Q: What are the two sequences?

A: The target is a RelE/ParE family toxin from a Bacteroidota type II toxin-antitoxin system: MVYAITFRDKVIKSLMKINEPFYSAIKKQIYDLADNPRPQGYRKLKGRKGYRIRVGDYRVIYEIFDHVLLIEVVDLGHRKDIYD

The starting binder is an antibody Fv, with heavy (HC) and light (LC) variable domains: VH: QVQLQQSDAELVKPGASVKISCKASGYKITSIEMHWAKQKPEQGLEWIGYIYAFDGLTKYNEKFKGKATLTADKSSSTAYMQLNSLTSEDSAVYFCKRGYYLHWGQGTTLTVSS VL: DIQMTQSPASLSVSVGETVTITCRASENIKNNLAWYQQKQGKSPQLLVYAANKLADGVPSRFSGSGSGTQYSLKINSLQSEDFGSYYCQHVSRSSNTFGGGTRLEIK

The predicted pose of the binder on its target:
């Protein structure tokens, strides 16, 4: 099944600040969720809604809406800057 | 409420170009891809391609490469499709569509007539 | 490109009848198939996605089925508002081919 990918505005703002080669790598991993929402290395978040994938030192937080074939990317951050 | 408002019908001569617009309201056009489709009378639908407005990433049906060019202007919340070198085969209704499964625009009728 | 062969091209039926429309894909599309209804002069509207999942607000008399290369849309107990055109579509990141359509007319 192919999922539509939607981005929260703050994710777009964060992504546009990231330099190559990480910018393209993160985009690729996000778009690949359209074909596989639960890829190798994904993690269901504990105590909150959503999932996490890692691309290098970056974390991508997303939610899966299977009933409408939609993924919402809700957060993006560098592991050093976002530990909680 | 999400709406996709397309530009008015066009009557053009063969060989010309046309630019069809799709103005999005009720959501941020940068958040999801915009698709375009062609429907000829009595024939059915053809997928043209899509664009992500935030970085300009496009994907085209190979049949429409060179014919159609997809662009977007996030400041005006408007997606565009330009059709070049028009012939009578390009006469159709053209739709924009939000994502794979979501909202459709109302359609723009293009008539290419000598 | 994946080809979608839809049949029949047209069908005349009465209110209350059961209708089945079929789509054949040129290769296995793994249930990546949507069905649309289009009224004359209107945009297509989604009925079914992922081959067998009903879109929000669509009456339960509509159902999708199939797998692999063979897919069907079934309309039980046809209502007067169900007349119009129906399209299947293979939905993917690289191929979004529509079937040729089925015109459903009142007998």
């Amino acid at each position: 099944m192919v999922y539509a990918i939607t981005f929260r505005d703050k994710v777009i703002k964060s992504l546009m600040k990231i330099n190559e080669p990480f910018y393209s790598a993160i985009k690729k991993q996000i778009y690949d969720l359209a074909d596989n929402p639960r890829p190798q290395g994904y993690r269901k978040l504990k105590g909150r809604k959503g999932y996490r994938i890692r691309v290098g030192d970056y974390r991508v937080i997303y939610e899966i809406f299977d009933h409408v074939l939609l993924i919402e990317v809700v957060d993006l951050g560098h592991r050093k800057d976002i530990y909680d | 409420q999400v709406q996709l408002q397309q530009s008015d019908a066009e009557l053009v001569k063969p060989g010309a170009s046309v630019k069809i617009s799709c103005k999005a309201s009720g959501y941020k056009i940068t958040s999801i891809e915009m698709h375009w489709a062609k429907q000829k009378p009595e024939q059915g639908l053809e997928w043209i391609g899509y664009i992500y407005a935030f970085d300009g990433l496009t994907k085209y049906n190979e049949k429409f490469k060179g014919k159609a060019t997809l662009t977007a202007d996030k400041s005006s919340s408007t997606a565009y499709m330009q059709l070049n070198s028009l012939t009578s085969e390009d006469s159709a209704v053209y739709f924009c569509k939000r994502g794979y499964y979501l909202h459709w625009g109302q359609g723009t009728t293009l008539t290419v007539s000598s | 490109d994946i080809q979608m062969t839809q049949s029949p091209a047209s069908l005349s039926v009465s209110v209350g009848e059961t209708v089945t429309i079929t789509c054949r894909a040129s290769e296995n599309i793994k249930n990546n198939l949507a069905w649309y209804q289009q009224k004359q002069g209107k945009s297509p509207q989604l009925l079914v996605y992922a081959a067998n999942k009903l879109a929000d607000g669509v009456p339960s008399r509509f159902s999708g089925s199939g797998s692999g290369t063979q897919y069907s849309l079934k309309i039980n107990s046809l209502q007067s508002e169900d007349f119009g055109s129906y399209y299947c579509q293979h939905v993917s990141r690289s191929s979004n081919t529509f079937g040729g359509g089925t015109r459903l007319e009142i007998k």

Q: Where is the site?

A: It spans the target's N-terminal residues and first strand, the helical surface from Asp9 to Asp35, and the stretch from Asp66 to Leu69. Numbering is sequential along each chain, not by an antibody scheme, and residues without HC or LC are the target's. All structures and binding changes here are computed, not measured in a laboratory. Each round mutates the parent, the best design so far, and is compared with it.

Q: What does LC arginine 93 to lysine do?

A: Predicted affinity decreases sharply, so the parent stays. LC Arg93, in CDR-L3, forms salt bridges with Asp32 and Asp35 and lies against Ala34. The lysine variant has no reliable modelled pose. Lysine keeps the charge, which suggests that arginine's reach and broad guanidinium group matter here.

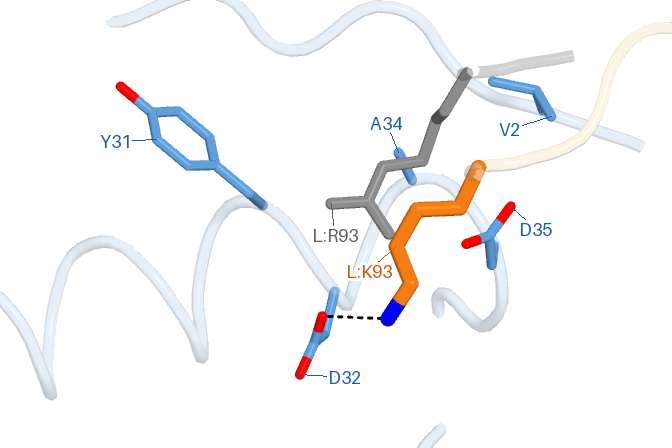
LC arginine 93 to lysine near Asp32, Ala34 and Asp35, with the old side chain gray, the new one orange and target residues blue. These views use one predicted model apiece and draw its polar contacts as dashes; a bond that most other predictions lack is treated as absent in the text.

Q: How does HC tyrosine 52 to tryptophan fare?

A: Predicted affinity is essentially unchanged, and the mutation is not kept. In CDR-H2, the tyrosine rests on Tyr31, while the larger indole also reaches Ile5 and Phe7. HC Phe54 trades Phe7 for Met16, and HC Lys28 loses its salt bridge with Asp9, so gains and losses may cancel.

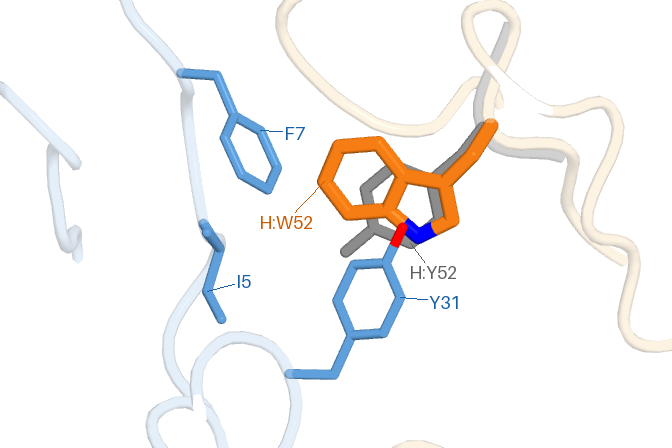
HC tyrosine 52 to tryptophan beside Ile5, Phe7 and Tyr31.

Q: And LC aspartate 56 to asparagine?

A: It is predicted to bind worse and is dropped. This CDR-L2 aspartate only grazes Val68, and the variant cannot be placed with confidence. The mutation removes a negative charge, but so faint a contact does not explain the loss.

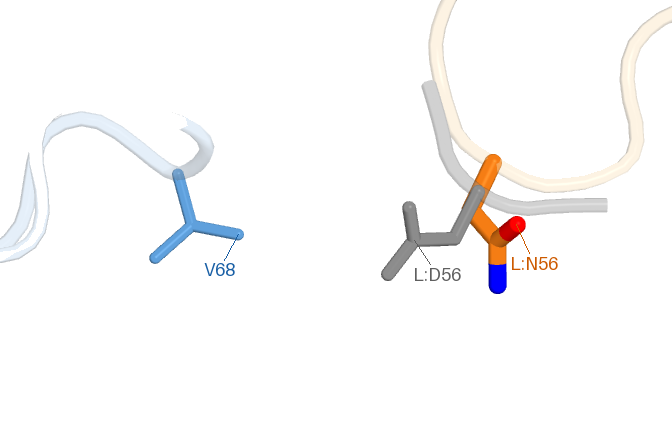
LC aspartate 56 to asparagine near Val68.

Q: What about HC phenylalanine 54 to glutamate?

A: Predicted affinity is far lower, and the parent stands. The CDR-H2 ring nestles among Phe7, Ile12, Leu15, Lys27 and Tyr31, whereas glutamate yields no dependable pose. Burying a carboxylate in this largely hydrophobic patch is probably costly, even with Lys27 nearby.

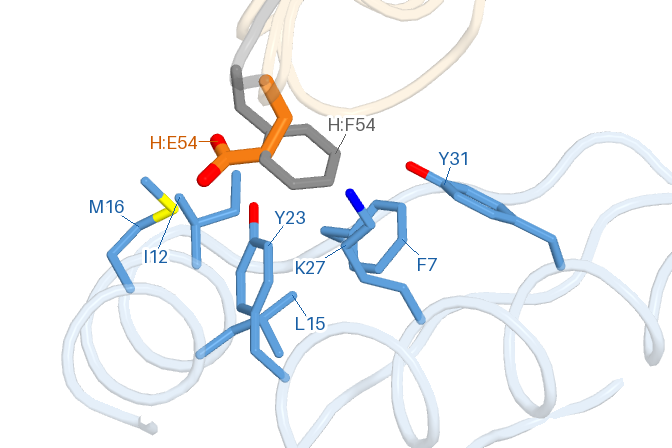
HC phenylalanine 54 to glutamate, overlaid on the parent's pose, among Phe7, Ile12, Leu15, Lys27 and Tyr31.

Q: What if LC asparagine 31 to lysine, LC lysine 53 to arginine and LC arginine 93 to lysine come together?

A: The combination is predicted to bind worse and is set aside. In the parent, LC Asn31 has no stable contact, LC Lys53 brushes Met1, and LC Arg93 pairs with Asp32 and Asp35. The variant's placement is uncertain. Replacing LC Arg93 is the likely liability, since that mutation hurts on its own.

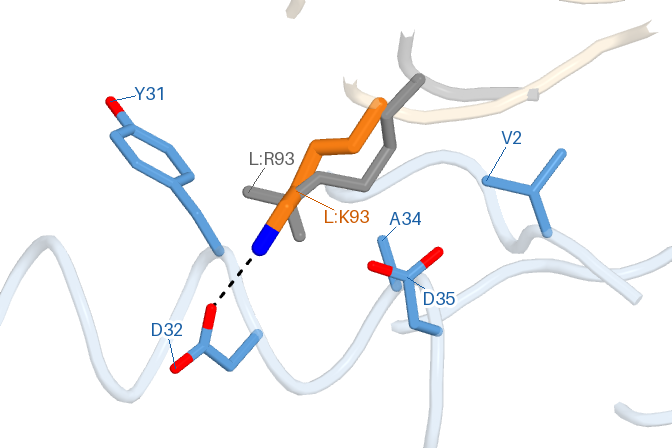
LC arginine 93 to lysine near Tyr31, Asp32, Ala34 and Asp35.

Q: How about HC tyrosine 52 to tryptophan, HC leucine 102 to aspartate and LC lysine 53 to arginine?

A: Predicted affinity increases, and this becomes the parent. HC Trp52 again adds Ile5 and Phe7 to its Tyr31 contact, while HC Phe54 swaps Phe7 for Met16. In CDR-L2, LC Arg53 lies against Met1, which the lysine only brushed, and hydrogen-bonds to the Asp66 backbone. HC position 102, in CDR-H3, has no lasting contact before or after. The new hydrogen bond may help, but the tryptophan is neutral alone and neither other mutation is isolated, so credit stays with the set.

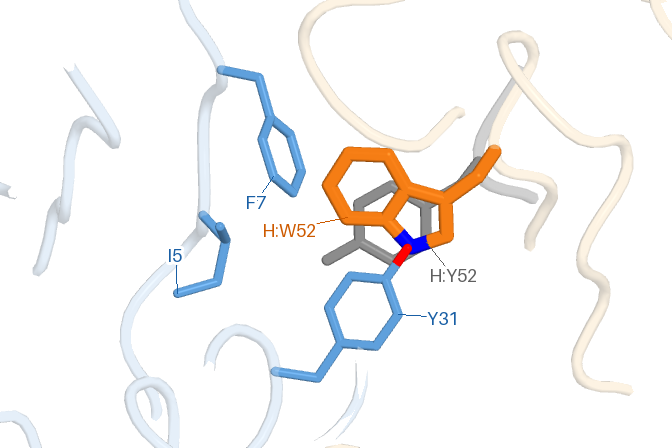
HC tyrosine 52 to tryptophan with Ile5, Phe7 and Tyr31.

Q: What happens with HC leucine 57 to arginine?

A: Predicted affinity decreases, so leucine stays. Both side chains lie against Tyr31 from CDR-H2, so the contacts alone give no explanation. One possibility is that the added positive charge is unwelcome near Lys27.

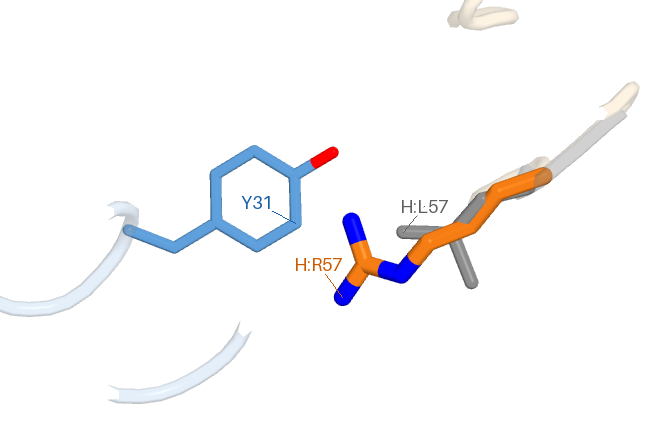
HC leucine 57 to arginine beside Tyr31.

Q: And LC asparagine 31 to lysine by itself?

A: It is predicted to bind about as well as the parent and is not adopted. Neither side chain at this CDR-L1 position holds a steady contact with the target, which fits the lack of effect.

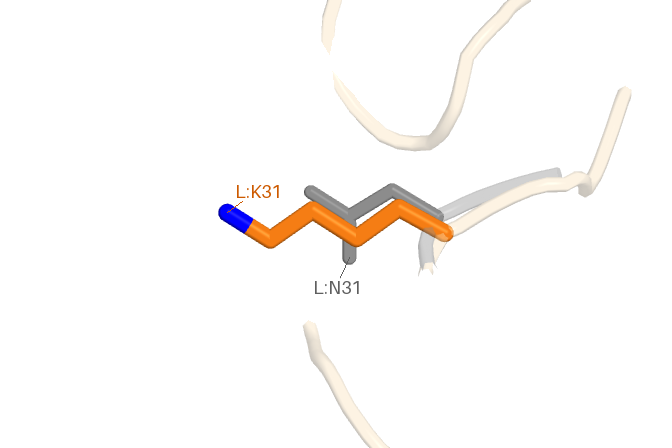
LC asparagine 31 to lysine, with no target residue close enough to be drawn.

Q: What does LC arginine 93 to histidine give?

A: Much lower predicted affinity, so arginine remains. In this parent it touches Tyr31 and Ala34 as well as bridging Asp32 and Asp35. With histidine, no convincing complex emerges. Being shorter and mostly uncharged, it probably cannot serve the two aspartates.

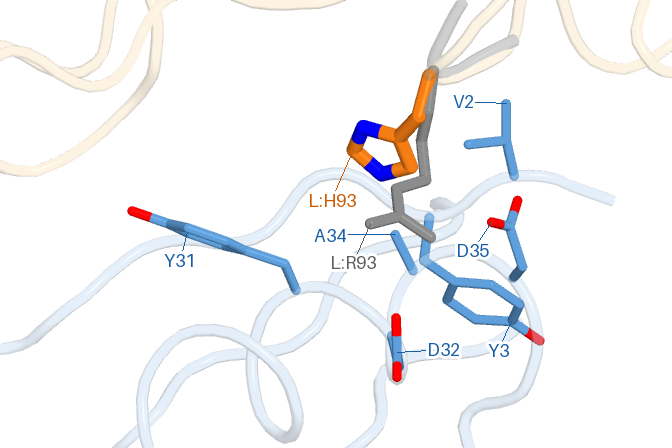
LC arginine 93 to histidine near Tyr31, Asp32, Ala34 and Asp35.

Q: What about HC isoleucine 32 to valine, LC asparagine 32 to serine and LC arginine 93 to valine?

A: This variant is predicted to bind far worse and is discarded. In the parent, HC Ile32 of CDR-H1 leans on Thr6, LC Asn32 of CDR-L1 hydrogen-bonds to the backbone of Met1 and Val2, and LC Arg93 makes its salt bridges. All three side chains shrink, and the pose becomes unreliable. Losing the arginine could be enough, though this round cannot separate the effects.

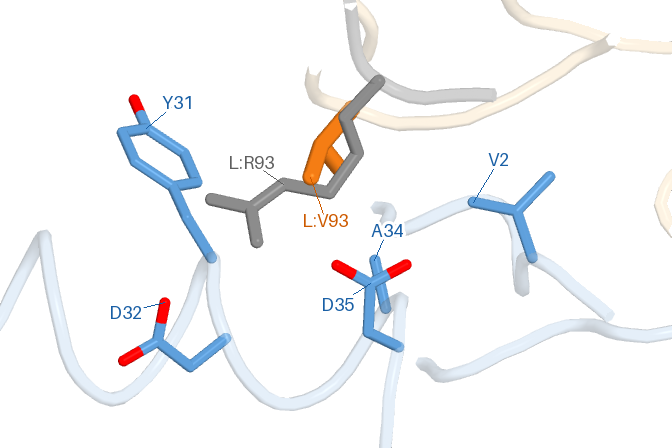
LC arginine 93 to valine near Tyr31, Asp32, Ala34 and Asp35.

Q: And HC aspartate 55 to tryptophan, LC asparagine 32 to tyrosine and LC tyrosine 49 to valine?

A: Predicted affinity falls steeply, and none is carried forward. HC Asp55, in CDR-H2, has a salt bridge with Lys27 and a hydrogen bond to Tyr23. LC Asn32 holds the N-terminal backbone, and the framework residue LC Tyr49 hydrogen-bonds to the His67 backbone while covering His67, Val68 and Leu69. The variant has no trustworthy pose. Each mutation plausibly disrupts a polar contact, but their shares are unknown.

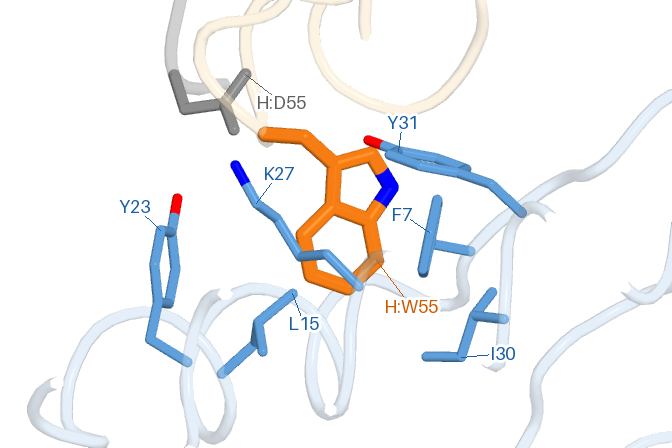
HC aspartate 55 to tryptophan, overlaid on the parent's pose, near Tyr23, Lys27 and Tyr31.

Q: How does LC arginine 93 to isoleucine fare?

A: It is predicted to bind much worse, leaving the parent in place. The model cannot settle on a pose. A branched hydrocarbon has no way to replace the salt bridges to Asp32 and Asp35, which likely accounts for the drop.

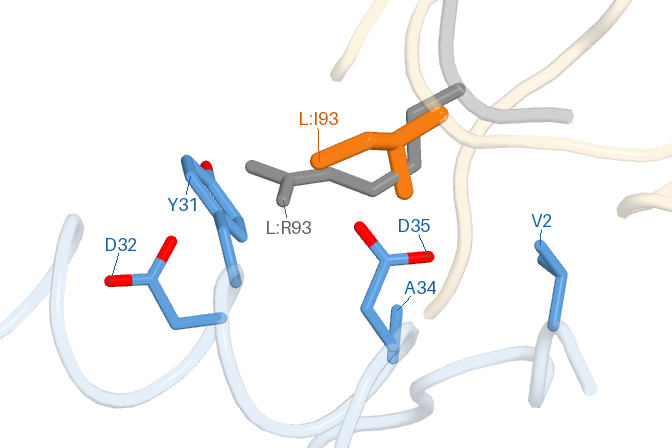
LC arginine 93 to isoleucine near Tyr31, Asp32, Ala34 and Asp35.

Q: What about LC valine 91 to isoleucine?

A: Predicted affinity is higher, making this the new parent. Both side chains meet Val2 from CDR-L3, and the extra carbon may give a snugger hydrophobic fit. The gain comes even though HC Asp55 loses its hydrogen bond to Tyr23 and LC Arg53 its contact with Met1.

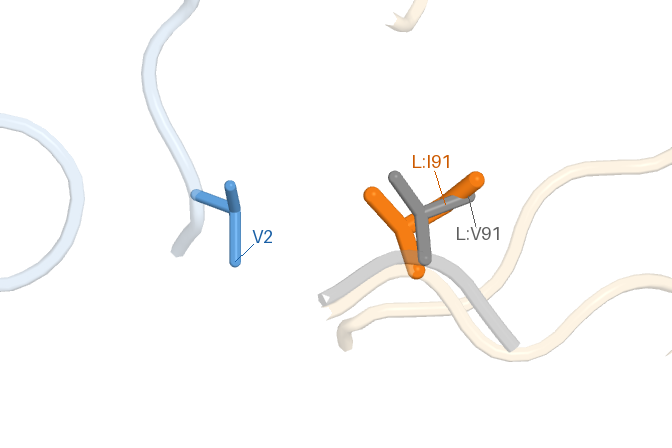
LC valine 91 to isoleucine beside Val2.

Q: What does LC asparagine 31 to lysine do in this parent?

A: Predicted affinity holds about level, so asparagine stays. The lysine now reaches Met1, where the asparagine has no consistent contact, but that touch apparently adds little.

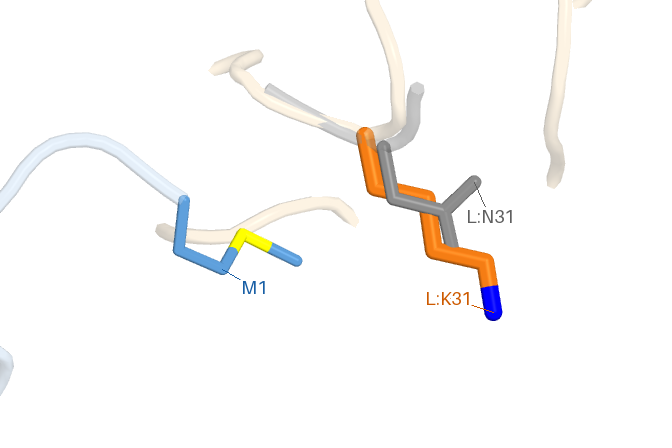
LC asparagine 31 to lysine beside Met1.

Q: And HC serine 31 to isoleucine, HC leucine 57 to phenylalanine and LC isoleucine 91 to arginine?

A: Predicted affinity is far lower, and the set is rejected. HC Ile31, in CDR-H1, keeps the serine's backbone hydrogen bond with Phe7 and adds packing there. HC Phe57 leaves Tyr31 and only skims Lys27, while LC Arg91 scarcely reaches Val2. Elsewhere, new contacts form with Asp9, Tyr23 and Tyr31, but HC Trp52 loses Ile5, and HC Tyr101 loses both Leu69 and its hydrogen bond to the Val2 backbone. A long, charged side chain beside Val2 may unsettle that region, though no mutation is isolated.

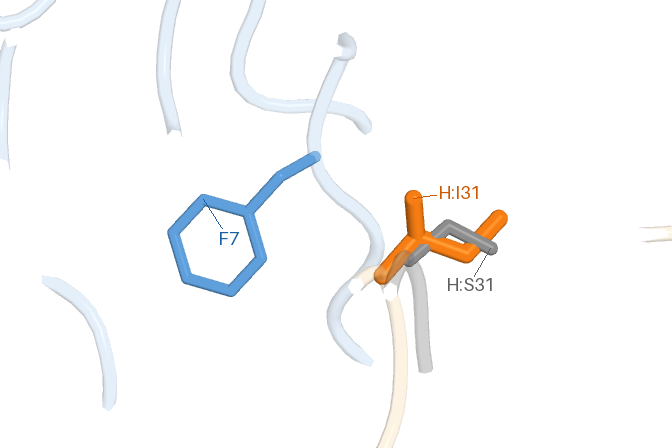
HC serine 31 to isoleucine beside Phe7.

Q: What about HC tyrosine 101 to leucine, LC asparagine 32 to tyrosine and LC tyrosine 49 to leucine?

A: Together they are predicted to bind far worse, so the parent is retained. HC Tyr101, in CDR-H3, and LC Asn32 hydrogen-bond to the Val2 backbone, LC Tyr49 does so to the His67 backbone, and both tyrosines rest on Leu69. No credible pose is found for the variant. Leucine lacks the hydroxyl and tyrosine is much bulkier than asparagine, so these bonds probably fail, with no way to apportion the loss.

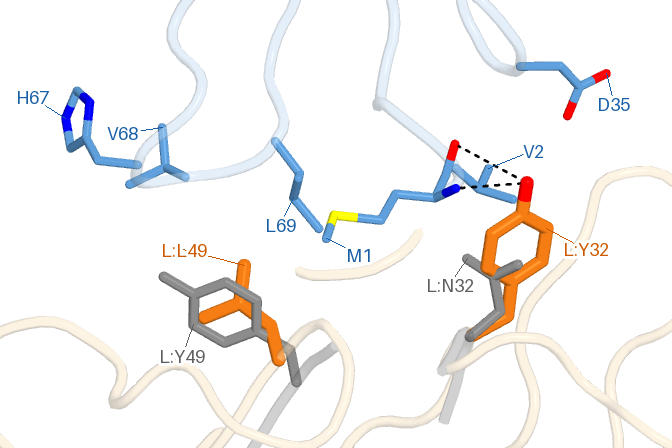
LC tyrosine 49 to leucine and LC asparagine 32 to tyrosine near Met1, Val2, His67 and Leu69.

Q: And HC leucine 57 to aspartate?

A: It is predicted to bind better and becomes the parent. The leucine's contact with Tyr31 gives way to a salt bridge with Lys27. HC Glu33 now touches and hydrogen-bonds to Tyr31, and HC Thr30 meets Ile12, while HC Trp52 loses Ile5 and HC Phe54 loses Lys27. Since arginine here lowers predicted affinity, charge complementarity with Lys27 is a reasonable explanation.

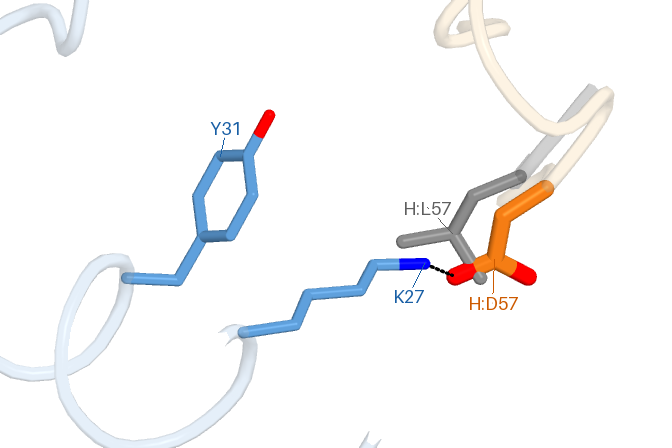
HC leucine 57 to aspartate with Lys27 and Tyr31.

Q: Which design is best overall?

A: The one just described, which carries HC Trp52, HC Asp57, HC Asp102, LC Arg53 and LC Ile91. It is predicted to bind far better than the start, with a confidently modelled interface: VH: QVQLQQSDAELVKPGASVKISCKASGYKITSIEMHWAKQKPEQGLEWIGYIWAFDGDTKYNEKFKGKATLTADKSSSTAYMQLNSLTSEDSAVYFCKRGYYDHWGQGTTLTVSS VL: DIQMTQSPASLSVSVGETVTITCRASENIKNNLAWYQQKQGKSPQLLVYAANRLADGVPSRFSGSGSGTQYSLKINSLQSEDFGSYYCQHISRSSNTFGGGTRLEIK

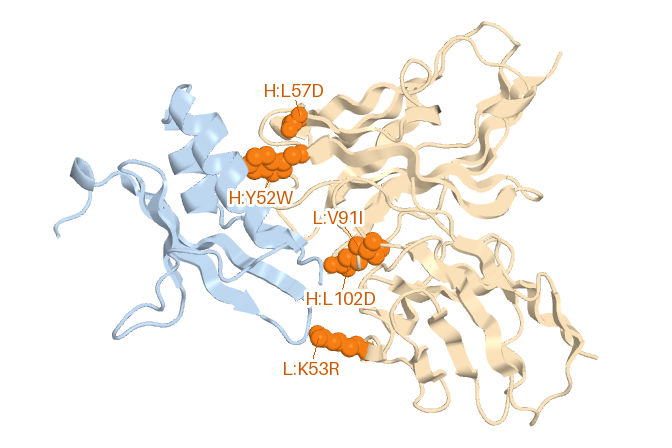
The whole final complex, with the target pale blue, the binder pale orange and side chains that differ from the start as orange spheres.

Q: What does this target want from a binder?

A: The predictions favor arginine at LC 93 facing Asp32 and Asp35, and aspartates at HC 55 and HC 57 facing Lys27. They favor hydrophobic side chains on the nonpolar patches: HC Phe54 against Ile12, Leu15 and Met16, an aromatic at HC 52 by Tyr31, and isoleucine over valine at LC 91 against Val2.

The modelled interface also uses the target's exposed backbone, with HC Tyr101 and LC Asn32 bonding to Val2, LC Tyr49 to His67, and LC Arg53 to Asp66. These look worth keeping, although they change only in combinations. LC 31 accepts asparagine or lysine.

The predictions argue against replacing LC Arg93, even with lysine, and against glutamate at HC 54, arginine at HC 57 and asparagine at LC 56. Arginine at LC 91 is also suspect, on the weaker evidence of a combined round.